User: The target is heat shock protein 15 from Pseudomonadota: MSEPAASGHPASARIDRWLFAVRLFKSRSLAAQAVSGGRVHVNGARVKPAHEVRPGDRVSFARGTVQFECAVAGVPQRRGPAAAAARCYEETPASAARGAEFATRMKLAAGLTPRPRQRPDKHDRRLLRRLRGRI

The starting design is a 90-residue minibinder: SELEDAVIEYLAGEDDDERDAAIEKIARFFERRGMEELAAGVRFFFEADGYEDLLAILERVLEKVFGASPEFLERFRRAREEALERVRSE

Here is the predicted structure of the unmutated complex.
């Protein structure tokens, strides 16, 4: 069941600790809250903060309104630098596409598209009116 | 203003817990005004380490939607440079 710790990596870790250790959540408390609140799923099922994950498990959770999904690739002992953390999971192509599409949409709505065509953009004015939230 | 204060709090954050608390204030501010997509956006970019995009969006919204003064926007831009330098040093 558990993988040996031959390289100094544990065979498994609590999901709340793992999420923090691989930099998917900014703090341990934020990770624990997300798991307790049912925001995090492992292999399609809601789990408790103490649930153990290991390489091959699938983890998903909401980032705002966008679902993030990855496979566990490593279980580090502690939170490390971004490059090391990124090697510990493999984001699915569908998840990466959802995130990129959302980011593009938000930047377009704010008028931050690279090199717009130099014309007055009625599109931008309409989107800005929506963003104002005038009620 | 409430939004301006929360944005400055975000920029002054010394760690991600402080920054998250400020992001939640910003997101709740937008939610109370029916700006749910923008609230989702600020949470998304913060969680995804999209700091430059997040701050660019906040600057645009402060200026174009909430009419922040030129003096506040200059203050924001100075604080932004300091905040990005701090985050990148990690």
């Amino acid at each position: 069941m558990s993988e040996p710790a031959a390289s100094g990596h544990p065979a498994s870790a609590r999901i709340d600790r793992w999420l923090f250790a691989v930099r998917l959540f900014k703090s341990r408390s934020l990770a624990a809250q997300a798991v307790s609140g049912g925001r995090v799923h492992v292999n399609g099922a809601r789990v408790k903060p103490a649930h153990e994950v290991r390489p091959g498990d699938r983890v998903s959770f909401a980032r705002g309104t966008v679902q993030f999904e990855c496979a566990v690739a490593g279980v580090p002992q502690r939170r490390g630098p971004a490059a090391a953390a990124a090697r510990c999971y493999e984001e699915t192509p569908a998840s990466a596409a959802r995130g990129a599409e959302f980011a593009t949409r938000m930047k377009l709505a704010a008028g931050l598209t690279p090199r717009p065509r130099q014309r007055p953009d009625k599109h931008d004015r309409r989107l800005l009116r929506r963003l104002r939230g005038r009620i | 203003s409430e939004l301006e204060d929360a944005v400055i709090e975000y920029l002054a954050g010394e760690d991600d817990d402080e920054r998250d608390a400020a992001i939640e204030k910003i997101a709740r501010f937008f939610e109370r005004r029916g700006m749910e997509e923008l609230a989702a956006g600020v949470r998304f970019f913060f969680e995804a380490d999209g700091y430059e995009d997040l701050l660019a969006i906040l600057e645009r919204v402060l200026e174009k939607v909430f009419g922040a003064s030129p003096e506040f926007l200059e203050r924001f831009r100075r604080a932004r440079e300091e905040a990005l330098e701090r985050v990148r040093s990690e």

How does it sit?

Model: Its third and fourth helices supply most of the interface. Binder Phe44 and Phe45 lie against a largely nonpolar target patch around Val66, Phe102 and Met106, while binder Glu37 and Asp53 form salt bridges with target Arg105 and Lys107. Several other binder residues gather around target Lys26. All structures and outcomes here are computed predictions, untested by experiment.

User: With that as the baseline, what does Met35Val/Glu37Gln/Ala48Lys/Arg60Lys do?

Model: Loop residue Met35 touches target Leu131, Arg132 and Gly133. Glu37 pairs with target Arg105, Ala48 grazes target Arg63, and Arg60 hydrogen-bonds to target Ala110's backbone. The modelled interface deteriorates sharply. Val35 meets target Leu128 and Leu131, but the salt bridge and hydrogen bond disappear, plausibly costing two anchors.

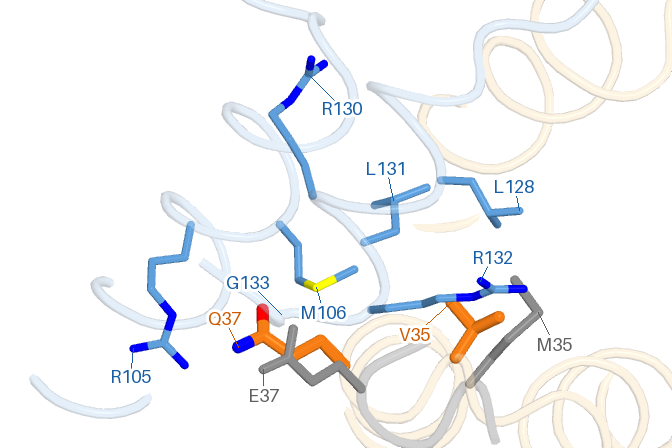
Glu37Gln and Met35Val, with old side chains gray and new ones orange, appear beside target Arg105, Leu128 and Leu131 in blue. Only one of the repeated predictions is pictured each time, with dashes for its possible hydrogen bonds; the text goes by what most predictions agree on, which may be fewer bonds.

User: And Asp17Tyr/Glu37Tyr/Leu38Phe/Glu47Gln?

Model: The original residues contact target Ser27, Arg105, Leu131 and Arg63, respectively. This mutant's modelled interface deteriorates. Tyr37 and Phe38 both reach target Met106, but that packing may not repay the lost Arg105 salt bridge and Ser27 hydrogen bond.

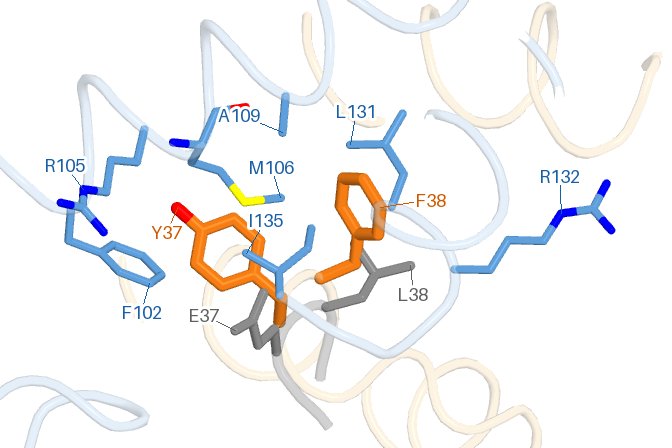
Glu37Tyr and Leu38Phe are shown with target Phe102, Arg105, Met106 and Leu131.

User: What about Asp16Asn/Asp20His?

Model: These second-helix aspartates rest against target Lys26 and Leu30. The modelled interface improves, and the mutant becomes the baseline. Asn16 adds a hydrogen bond to Lys26's backbone, while His20 stays on Leu30, where a ring may suit the nonpolar surface better than a carboxylate. Either swap could be responsible.

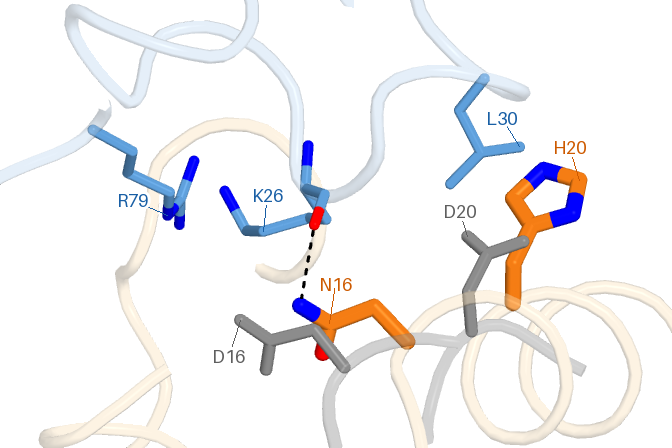
Asp16Asn and Asp20His appear with target Lys26, Leu30 and Arg79.

User: How does Asp49Ser/Gly50Gln fare?

Model: In the loop after the third helix, Asp49 forms a salt bridge with target Lys26, and Gly50 has no lasting contact. The modelled interface improves, so both swaps join the baseline. Ser49 hydrogen-bonds to Lys26 and Gln50 only brushes target Ala103, which does not readily explain the gain.

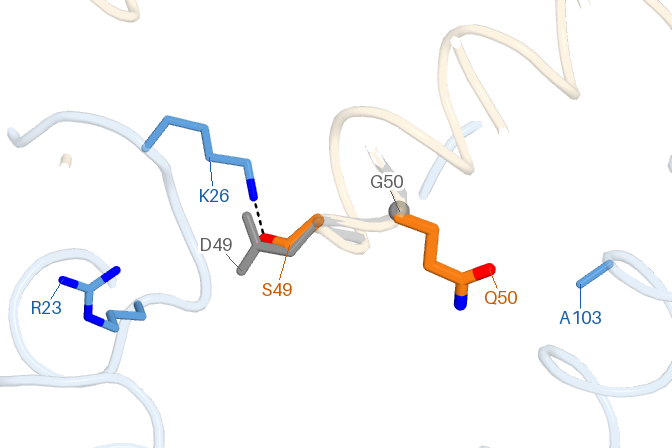
Asp49Ser and Gly50Gln are drawn with target Arg23, Lys26 and Ala103.

User: What happens with Phe44Tyr/Ser89Asn?

Model: Phe44 nestles among target Arg63, Val66, Gly99 and Phe102, while Ser89, in the fifth helix, skims target Arg23. The modelled interface is essentially unchanged, and the baseline stays. Asn89 has no stable partner, and Tyr44 keeps the same neighbors, suggesting room for its hydroxyl.

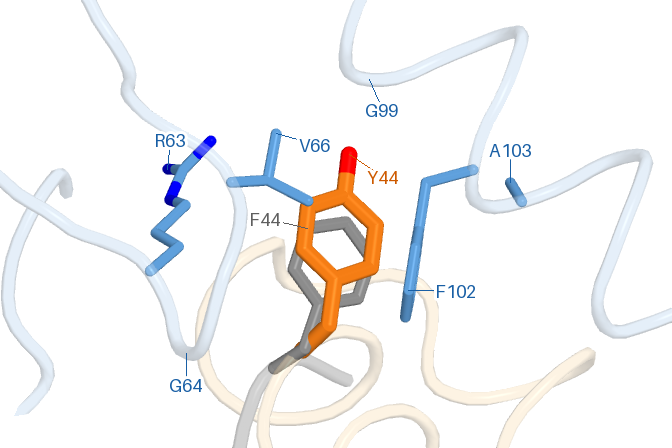
Phe44Tyr is shown among target Arg63, Val66, Gly99 and Phe102.

User: And Asp53Gln/Arg60Thr?

Model: On the fourth helix, Asp53 pairs with target Lys107, while Arg60 hydrogen-bonds to the target backbone at Ala110 and Gly111 and leans on Leu112. The modelled interface deteriorates. Both replacements make only glancing contact, probably because glutamine lacks the charge and threonine the reach.

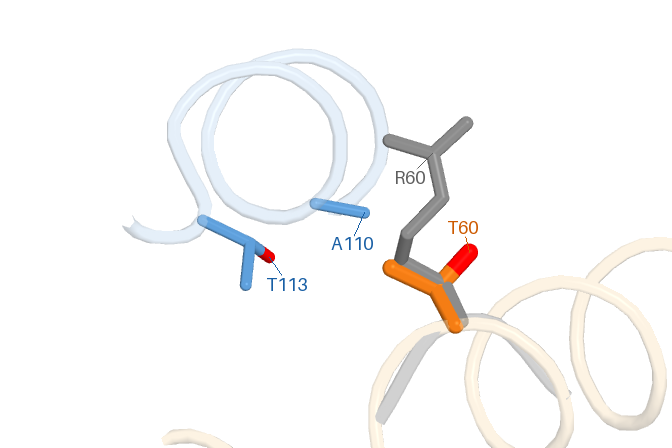
Arg60Thr appears near target Ala110 and Thr113, with the old binder overlaid on the new pose.

User: What does Phe46Trp/Tyr51Phe do?

Model: Both original rings touch target Lys26, and both residues hydrogen-bond to it, Phe46 through its backbone. The modelled interface holds steady, and neither swap is kept. Trp46 preserves its contacts, while Phe51 keeps only the packing, so the tyrosine's hydrogen bond seems dispensable here.

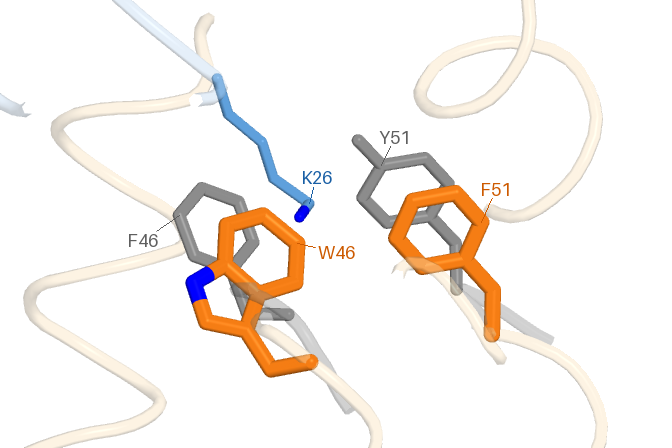
Phe46Trp and Tyr51Phe are shown with target Lys26.

User: How about His20Arg/Asp53Ser?

Model: His20 lies on target Leu30, and Asp53 pairs with target Lys107. Here the modelled interface deteriorates greatly. Arg20 retains Leu30 but approaches target Arg39, and Ser53 offers Lys107 a hydrogen bond in place of a salt bridge. Added repulsion and lost attraction may both contribute.

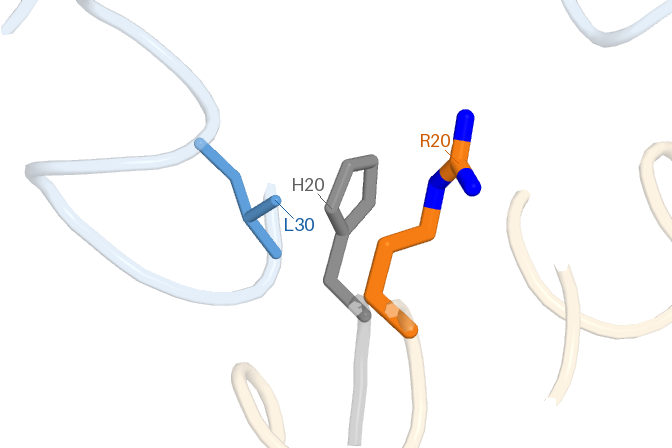
His20Arg is drawn beside target Leu30.

User: What comes of Ile8Met/Ala21Arg/Glu47Met/Lys64Val?

Model: Only Glu47, on the third helix, has persistent contacts, touching target Arg63 and making a backbone hydrogen bond to target Lys26. The modelled interface improves, and all four swaps enter the baseline. Met47 fits against target Phe25, Phe61 and Arg63, and Val64 against target Arg125 and Leu128. Met8 and Arg21 have no regular target partners, so the new nonpolar packing is the likeliest cause, though no swap is isolated.

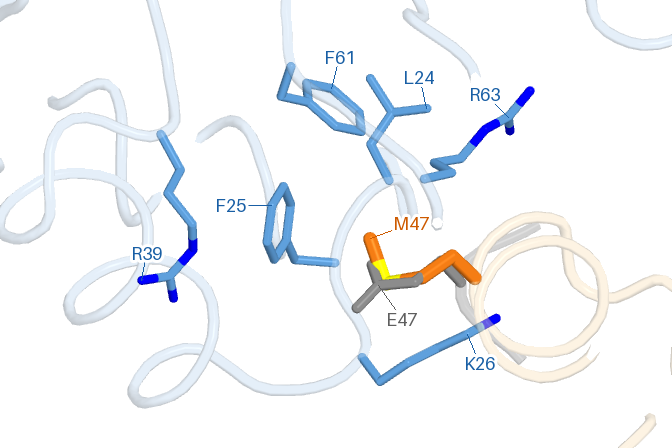
Glu47Met appears with target Phe25, Phe61 and Arg63.

User: And Phe44Leu/Ala56Gly?

Model: Phe44 occupies the patch around target Val66 and Phe102, and Ala56 touches target Leu112. The modelled interface deteriorates severely, and the binder can no longer be placed reliably. Leucine may underfill the ring's site and glycine may loosen the fourth helix, but there are no trustworthy contacts to check.

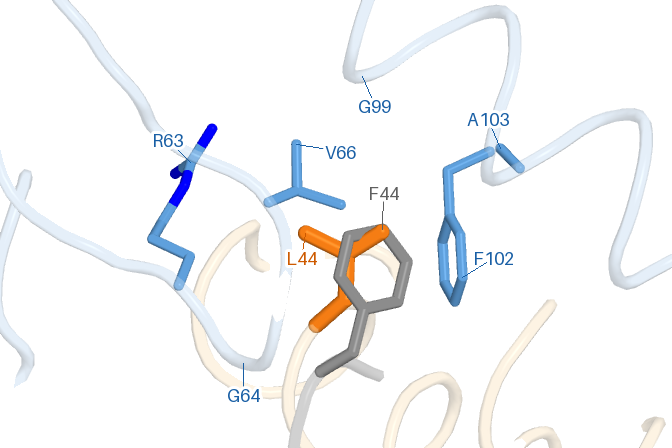
Phe44Leu is shown with target Arg63, Val66 and Phe102.

User: What about Phe45Ala/Glu63Asp/Val64Met/Glu90His?

Model: Phe45 covers target Ala103 and Met106, and Val64 meets target Arg125 and Leu128. Terminal Glu90 makes a backbone hydrogen bond to target Arg23, while Glu63 has no regular partner. The modelled interface deteriorates drastically, leaving the binder's position uncertain. Removing the Phe45 ring is a plausible cause, but the other swaps cannot be excluded.

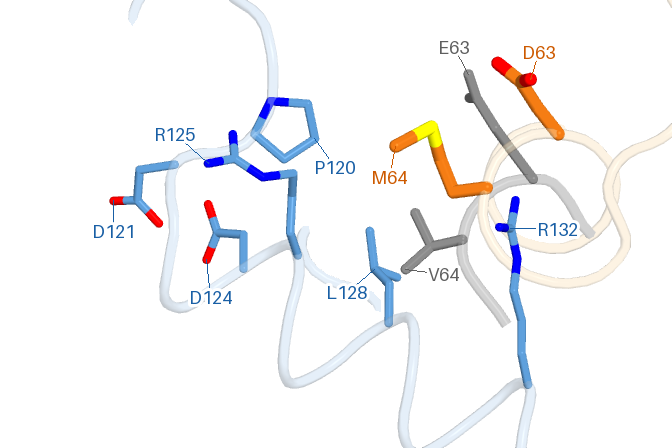
Val64Met and Glu63Asp appear with target Asp124, Arg125 and Leu128.

User: How does Glu37Asp/Ala40Val/Asp53Glu/Glu90Arg fare?

Model: Glu37 and Asp53 bridge to target Arg105 and Lys107, Ala40 touches target Thr65, and Glu90 bonds to target Arg23. The modelled interface deteriorates markedly, and the binder shifts. Val40 now meets target Phe102 and Arg90 keeps the backbone bond, but both salt bridges vanish. Since positions 37 and 53 remain acidic, side-chain length may matter, although the bulkier valine could also drive the shift.

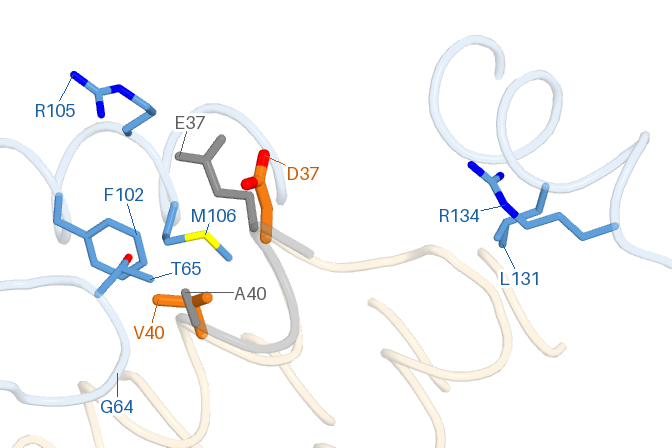
Glu37Asp and Ala40Val are drawn with target Thr65, Phe102 and Arg105.

User: And Ala56Tyr/Arg60Tyr?

Model: Both original residues touch target Leu112. In this baseline, Arg60 also bonds to target Ala110's backbone and pairs with target Asp124. The modelled interface deteriorates sharply. Tyr56 still reaches Leu112, but the binder moves and Tyr60 merely grazes Ala110. Crowding and the loss of arginine's polar contacts are both plausible reasons.

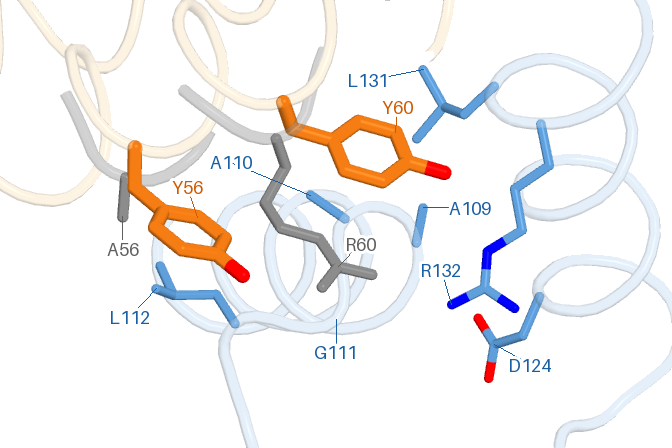
Arg60Tyr and Ala56Tyr are shown with target Ala110, Leu112 and Asp124.

User: What does Glu36Leu/Met47Phe do?

Model: On the third helix, Glu36 has no lasting target contact, while Met47 lies against target Phe25, Phe61 and Arg63. The modelled interface deteriorates. Leu36 gains no partner and Phe47 retains only Arg63, suggesting that a rigid ring cannot reach where flexible methionine does.

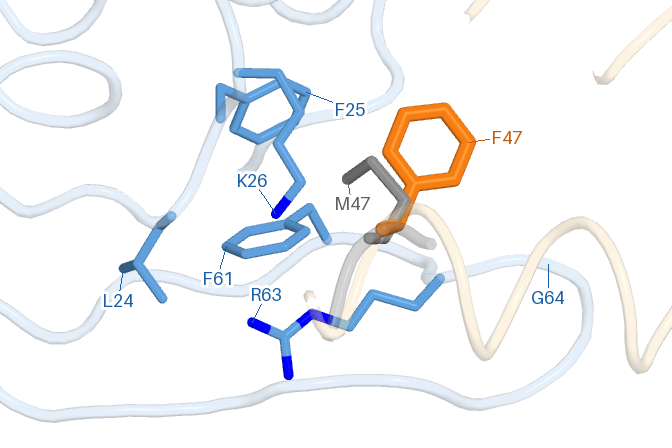
Met47Phe appears with target Phe25, Phe61 and Arg63.

User: How about Phe46Asp/Ile57Arg/Arg60Val/Val65Lys?

Model: Phe46, Ile57 and Val65 rest on target Lys26, Leu112 and Leu128, respectively, and Arg60 engages target Ala110, Leu112 and Asp124. The modelled interface deteriorates heavily, with the binder displaced. Asp46 keeps only its backbone bond, Arg57 bonds to target Met106's backbone, and Val60 and Lys65 lose steady contact. Putting charges at three nonpolar positions probably compounds the loss of Arg60.

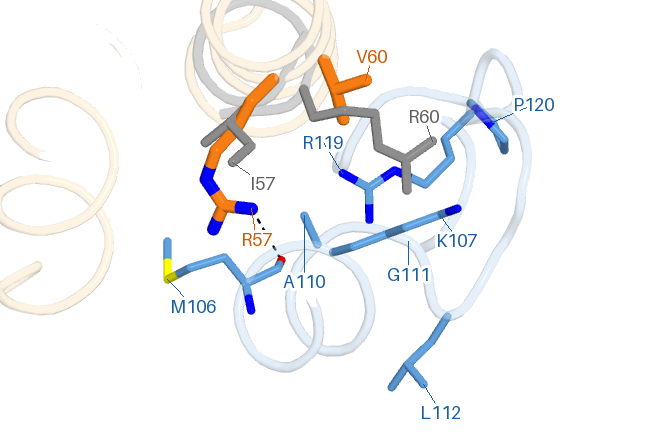
Ile57Arg and Arg60Val are drawn with target Met106, Ala110 and Leu112.

User: What happens with Ser49Asp/Ala79Arg?

Model: Ser49 hydrogen-bonds to target Lys26, and Ala79, in the fifth helix, has no stable target contact. The modelled interface stays about level, so the baseline stands. Asp49 regains its salt bridge, while binder Arg79 finds no partner. Either polar residue seems acceptable at position 49.

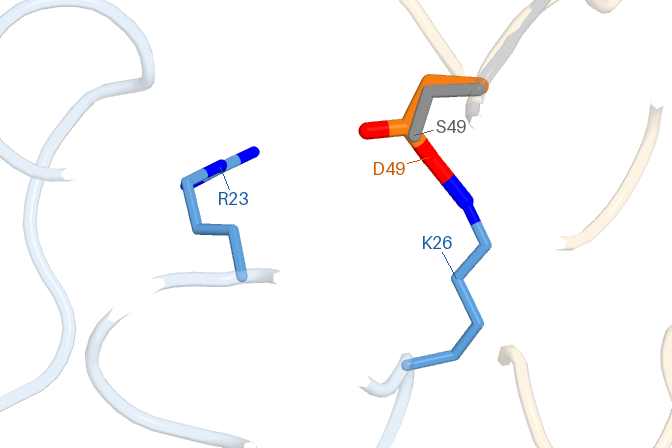
Ser49Asp is shown with target Arg23 and Lys26.

User: And Glu37Val/Phe44Gln?

Model: Glu37 pairs with target Arg105, and Phe44 sits among target Arg63, Val66, Gly99 and Phe102. The modelled interface deteriorates steeply. Val37 touches target Met106 and Leu131, while Gln44 bonds to Arg63's backbone and still meets Val66 and Phe102. These contacts apparently cannot replace a salt bridge and an aromatic ring together.

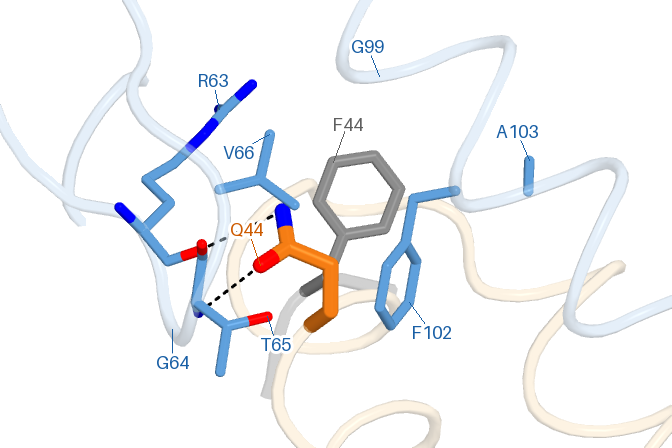
Phe44Gln appears with target Arg63, Val66 and Phe102.

User: Which design comes out best?

Model: It is the baseline carrying Ile8Met/Asp16Asn/Asp20His/Ala21Arg/Glu47Met/Asp49Ser/Gly50Gln/Lys64Val. Its modelled interface improves greatly on the starting one and is predicted with confidence.

Its sequence is: SELEDAVMEYLAGEDNDERHRAIEKIARFFERRGMEELAAGVRFFFMASQYEDLLAILERVLEVVFGASPEFLERFRRAREEALERVRSE

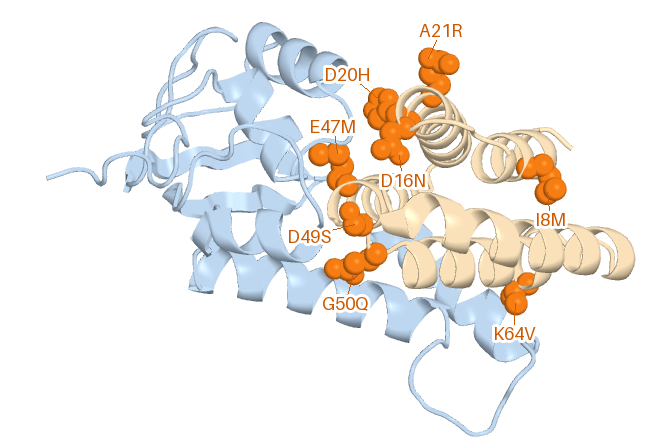
The final complex shows the target in pale blue and the binder in pale orange, with side chains that differ from the start as orange spheres.

User: What does this target want from a binder?

Model: The predictions favor an aromatic center on the binder's third helix, with phenylalanine or tyrosine at 44 and phenylalanine at 45. Around it they favor flexible Met47 against target Phe25 and Phe61, small Ala56 and nonpolar Ile57 against target Leu112, and valines at 64 and 65 against target Leu128.

They also favor charged side chains of the proper reach: Glu37 for target Arg105, Asp53 for target Lys107, and Arg60 for target Asp124 and the Ala110 backbone. On the second helix, Asn16 and His20 are preferred as a pair over aspartates. The region around target Lys26 looks more forgiving, accepting alternative rings at binder positions 46 and 51 and either serine or aspartate at 49.

Because the swaps come in groups, these preferences are inferences. They argue against removing the central rings, neutralizing or resizing the salt-bridge partners, putting bulky rings at 47 or 56, charging the nonpolar contacts, and placing a positive charge near target Arg39.